Designing a nanobody against a SUI1 domain-containing protein

The site considered here, on a SUI1 domain-containing protein from Planctomycetota, poses a problem of mixed chemistry. Arginines and glutamates alternate along one strand, while nearby strands, loops and a helix offer polar groups, backbone and nonpolar side chains. A binder has to cover this surface while making up for the water it strips from charged and polar atoms.

Target sequence: MAGLFDGTPLERPVTCSHCNEPVDACACPRDASGEVLLAKDQPVRIRVEKRKKGKHVTVISGIDPVASDLATILKKLKSACAAGGTISDGAIEIQGDHADRVQKELDGLGFRSRIVR

Starting nanobody: QVQLQESGGGLVQPGGSLRLSCAASGRTFSYFRMGWFRQAPGKGREFVASINSNGDSTDYTDSVKGRFTISRDNAKNTMYLQMNNLKPEDTATYYCARLQRDPFYPGRLIADHWGQGTQVTVSS

Every structure and outcome below is computed, and none comes from an experiment. Residues are numbered sequentially along each chain, not by an antibody scheme. Each design is made from the current lead, the best so far, which at first is the starting nanobody. Mutations are always in the binder.

1. P103Y, in CDR3, gives a much poorer predicted binder. The proline rests against target S61 and G62, and its backbone hydrogen-bonds to target R47. With tyrosine, no reliable binding arrangement emerges. A compact, rigid ring probably suits this close approach better than a large aromatic one. The starting nanobody remains the lead.

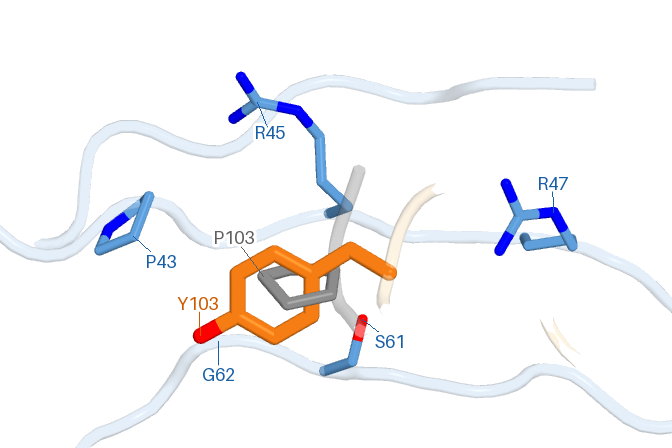
P103Y near target R45, R47, S61 and G62, with the old side chain in gray, the new one in orange and target residues in blue. In every panel, a dashed line is a polar contact in that particular model; the description keeps to bonds found in a majority of the models.

2. F32K in CDR1 and H113W in CDR3 together have a strongly negative predicted effect. Binder F32 lies against target P65 and G90, whereas H113 only grazes target A32. The double mutant cannot be placed with confidence. Trading a nonpolar ring for a charge may be the cause, but the two mutations are not separated, and neither is kept.

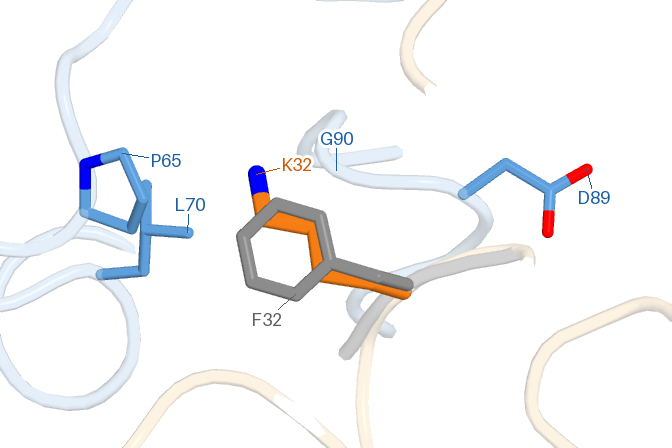
F32K, overlaid on the earlier design's pose, with target P65, L70, D89 and G90.

3. With R33Y, in CDR1, the modelled interface deteriorates sharply. The arginine lies against target D89 and forms a salt bridge with it, while the tyrosine variant has no dependable pose. Either the lost charge or the added ring could be responsible, and this design alone cannot say which. The lead is unchanged.

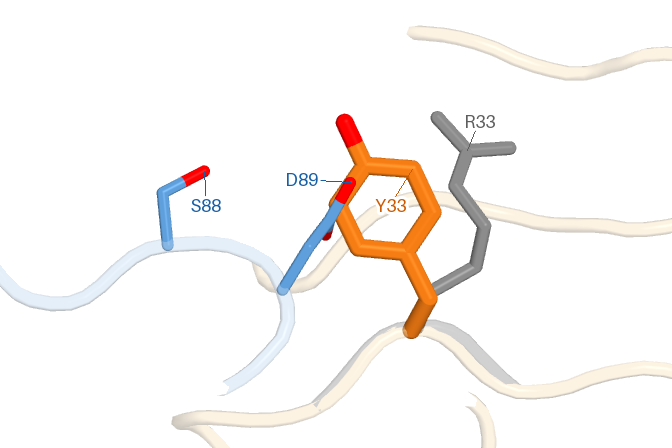
R33Y, superimposed on the earlier design's pose, beside target S88 and D89.

4. Y31P, also in CDR1, is predicted to impair binding severely. The tyrosine covers target L70 and I87, and its main chain hydrogen-bonds to that of target D89 and G90. The proline variant yields no trustworthy complex. Proline lacks an amide hydrogen and restricts backbone shape, so it may disrupt that pairing as well as removing the aromatic contact. Y31 stays.

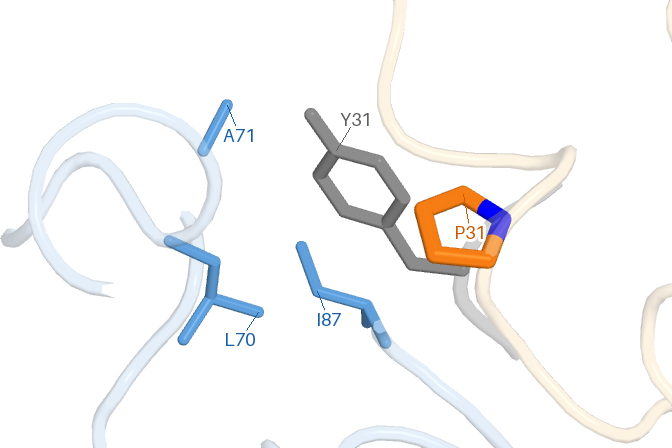
Y31P, laid onto the earlier design's pose, with target L70, A71 and I87.

5. The design combining R33E in CDR1 with Q100L in CDR3 is expected to be a far weaker binder. In the current lead, R33 pairs with target D89, and Q100 brushes target I63, D89 and G90. Afterwards the binding mode is uncertain. Glutamate could repel D89, and leucine removes a polar amide, but the blame cannot be divided. Both are dropped.

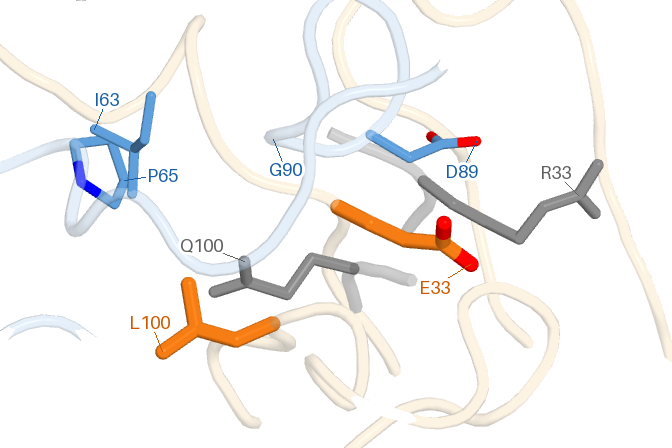
Q100L and R33E with target I63, P65, D89 and G90.

6. F104Y, in CDR3, has a large negative predicted effect. The phenylalanine sits against target P43 and R45, and adding a hydroxyl leaves no well-defined complex. Burying that group without a partner might be costly, though no contacts are available to confirm this. F104 is retained.

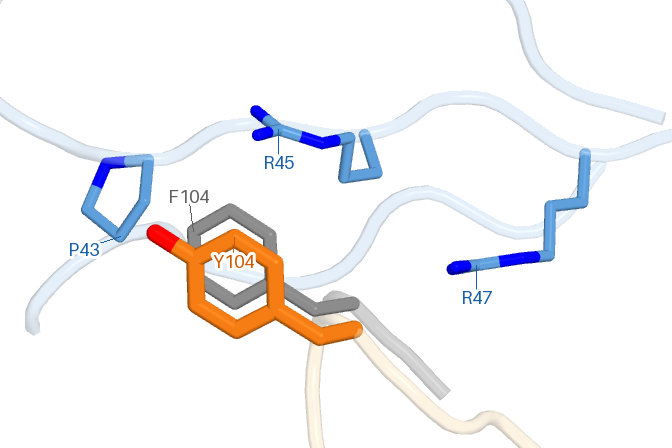
F104Y beside target P43, R45 and R47.

7. S53F, in CDR2, leaves predicted binding about the same. The serine hydrogen-bonds to both the side chain and backbone of target D89. Phenylalanine keeps the bond made by its own backbone and leans on target I87 and S88, while binder R33 gains a backbone hydrogen bond to D89. New packing seems to offset the lost polar contacts. With no net gain, serine stays.

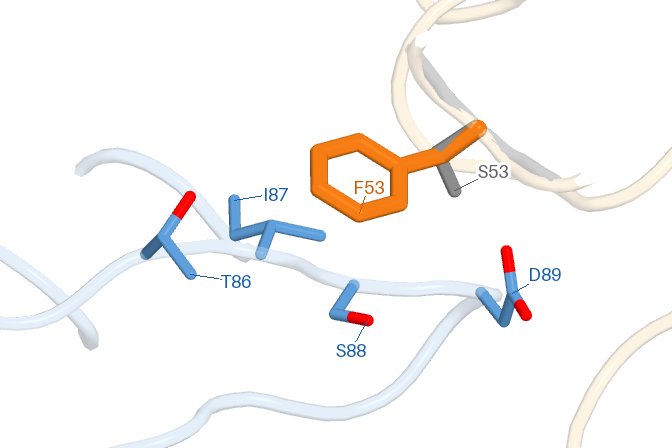
S53F with target T86, I87, S88 and D89.

8. R98K, at the start of CDR3, makes a far poorer predicted binder. The arginine has only a glancing contact with target P65, yet the lysine variant finds no convincing placement. The contacts do not explain this, although arginine may help support the loop's shape. The starting nanobody is still the current lead.

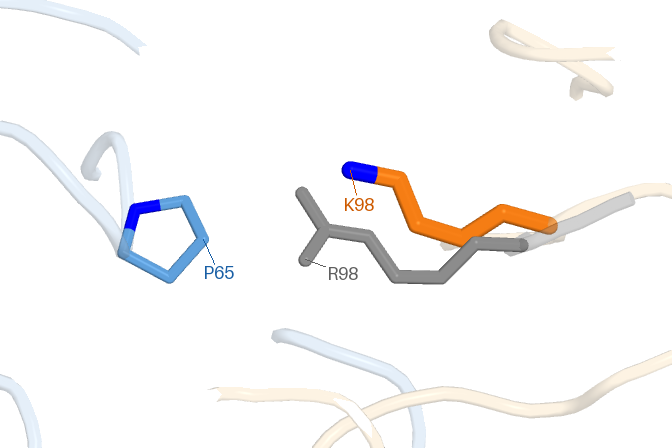
R98K near target P65.

9. With P106V, in CDR3, the modelled interface improves. Valine rests on target R47, as proline does. Elsewhere, binder R101 gains hydrogen bonds to the side chain and backbone of target S88 and loses its salt bridge to target E49. Releasing the proline's constraint may let the loop settle differently. This design becomes the current lead.

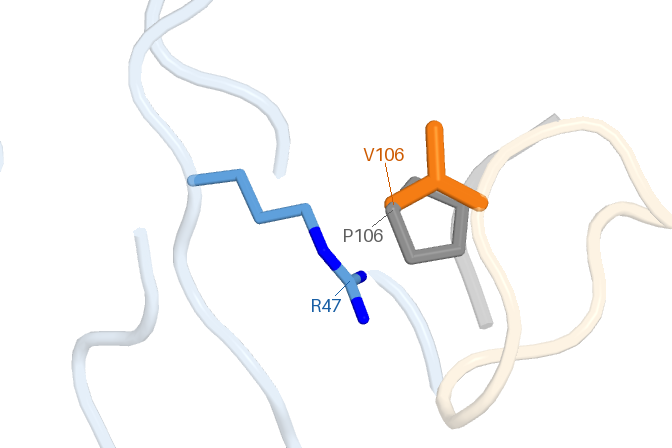
P106V next to target R47.

10. R33A, in CDR1, is predicted to improve binding. Alanine still touches target D89 but cannot form the salt bridge, so that bridge appears dispensable in this lead. Read alongside the tyrosine and glutamate designs, this suggests that a small neutral side chain fits more comfortably beside D89 than a bulky or acidic one. R33A is carried forward with P106V.

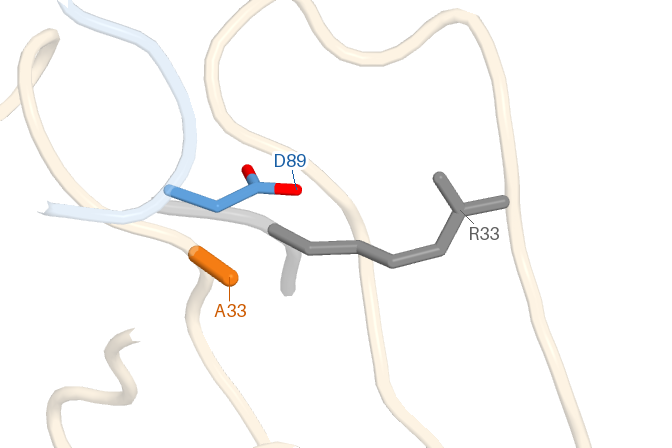
R33A next to target D89.

11. For F32Y, in CDR1, the predicted effect is negative. Both rings lie against target P65 and G90, so the contacts offer no clear explanation. The hydroxyl may be awkward to bury on this largely nonpolar patch, a reading that also fits the earlier lysine design. The lead keeps F32.

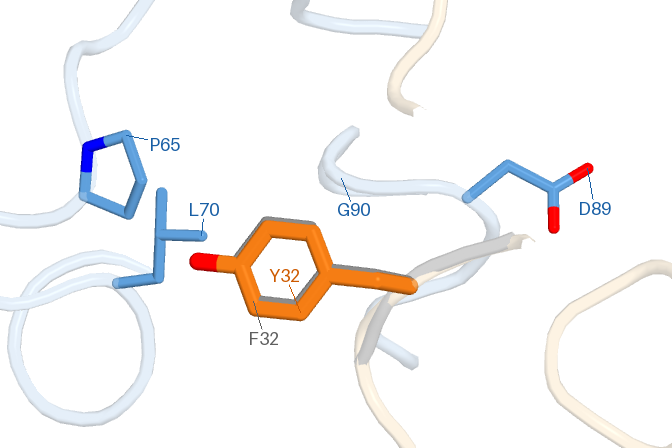
F32Y with target P65, L70, D89 and G90.

12. The R101N design, altered in CDR3, is expected to be a much weaker binder. Despite the like charge of nearby target R51, the arginine forms a salt bridge with target E93. It also lies across target D89 and A91 and hydrogen-bonds to the target backbone at S88 and D89. The asparagine variant has no reliable pose, probably because a short neutral side chain cannot span these partners. R101 stays.

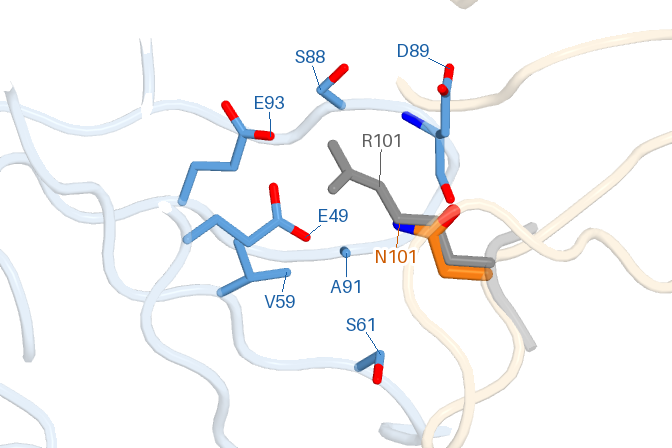
R101N, overlaid on the earlier design's pose, with target E49, S88, D89, A91 and E93.

13. S53A, in CDR2, gives a poorer predicted binder. Alanine touches target D89 and keeps its backbone hydrogen bond, but the bonds from the serine hydroxyl disappear. Binder R101 picks up contact with target S88, evidently too little to compensate. Unlike phenylalanine in the earlier lead, alanine may be too small to replace hydrogen bonding with packing. Serine is kept.

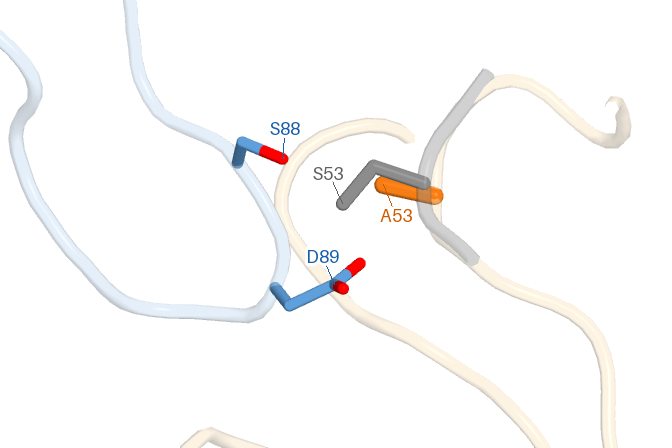
S53A beside target S88 and D89.

14. L109Y and H113I, both in CDR3, together have a positive predicted effect. Where leucine hardly reaches target D89, tyrosine presses against it and adds a hydrogen bond. H113 has no consistent target contact, and isoleucine only skims target A32. Binder F32 also gains contact with target L70, and binder Q100 with target P65 and G90. A hydroxyl suits an aspartate, but neither mutation is tested alone, so the gain belongs to the pair. Both enter the current lead.

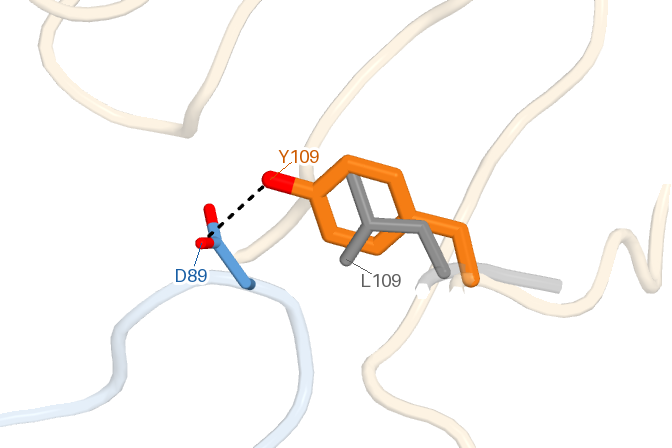
L109Y next to target D89.

15. With P103G, in CDR3, the modelled interface deteriorates. The proline nestles against target R45, S61 and G62, with a backbone hydrogen bond to target R47. Glycine keeps only faint contact with these residues. Since tyrosine also fares poorly, this position seems to need proline's moderate size, its rigidity, or both. P103 remains.

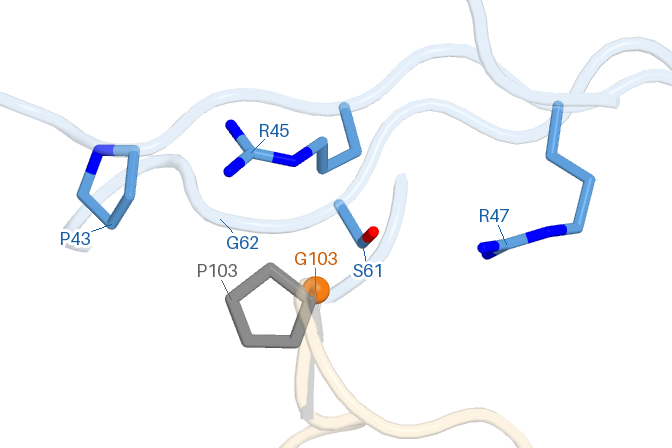
P103G with target P43, R45, R47, S61 and G62.

The best design overall is design 14, which carries R33A, P106V, L109Y and H113I. Its interface is confidently modelled, and it is expected to be a far stronger binder than the starting nanobody.

Final sequence: QVQLQESGGGLVQPGGSLRLSCAASGRTFSYFAMGWFRQAPGKGREFVASINSNGDSTDYTDSVKGRFTISRDNAKNTMYLQMNNLKPEDTATYYCARLQRDPFYVGRYIADIWGQGTQVTVSS

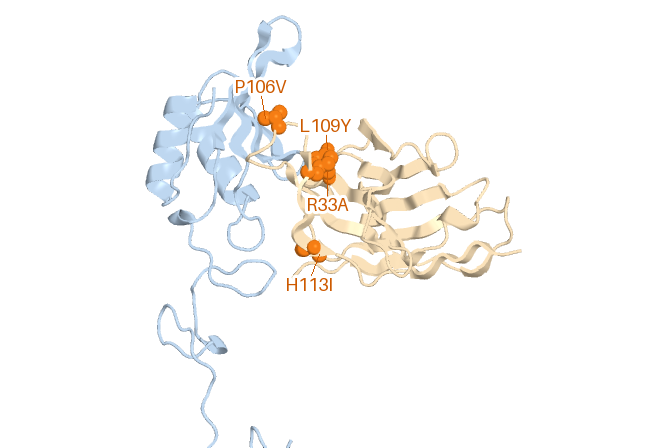
The whole final complex, with the target in pale blue, the binder in pale orange and the side chains that differ from the start as orange spheres.

The predictions favor a binder built around target D89. Binder Y31 and R101 pair with its backbone, S53 and Y109 offer it hydroxyl groups, and a small A33 sits alongside. Position 101 is best served by a long, positive arginine, which in the final model bridges to both target E49 and E93.

Around this polar center, the models favor close packing: binder Y31 on target I87, F32 on target P65, L70 and G90, and Q100 on target P65 and G90. Further along CDR3, they prefer a compact P103 against target S61 and G62, a nonpolar F104 against target P43 and R45, and V106 against target R47.

They argue against proline at binder position 31, added polarity at 32 or 104, bulky or acidic residues at 33, and tyrosine or glycine at 103. They also disfavor removing the hydroxyl at 53 without new packing, and replacing R98 even with lysine, although it scarcely meets the target.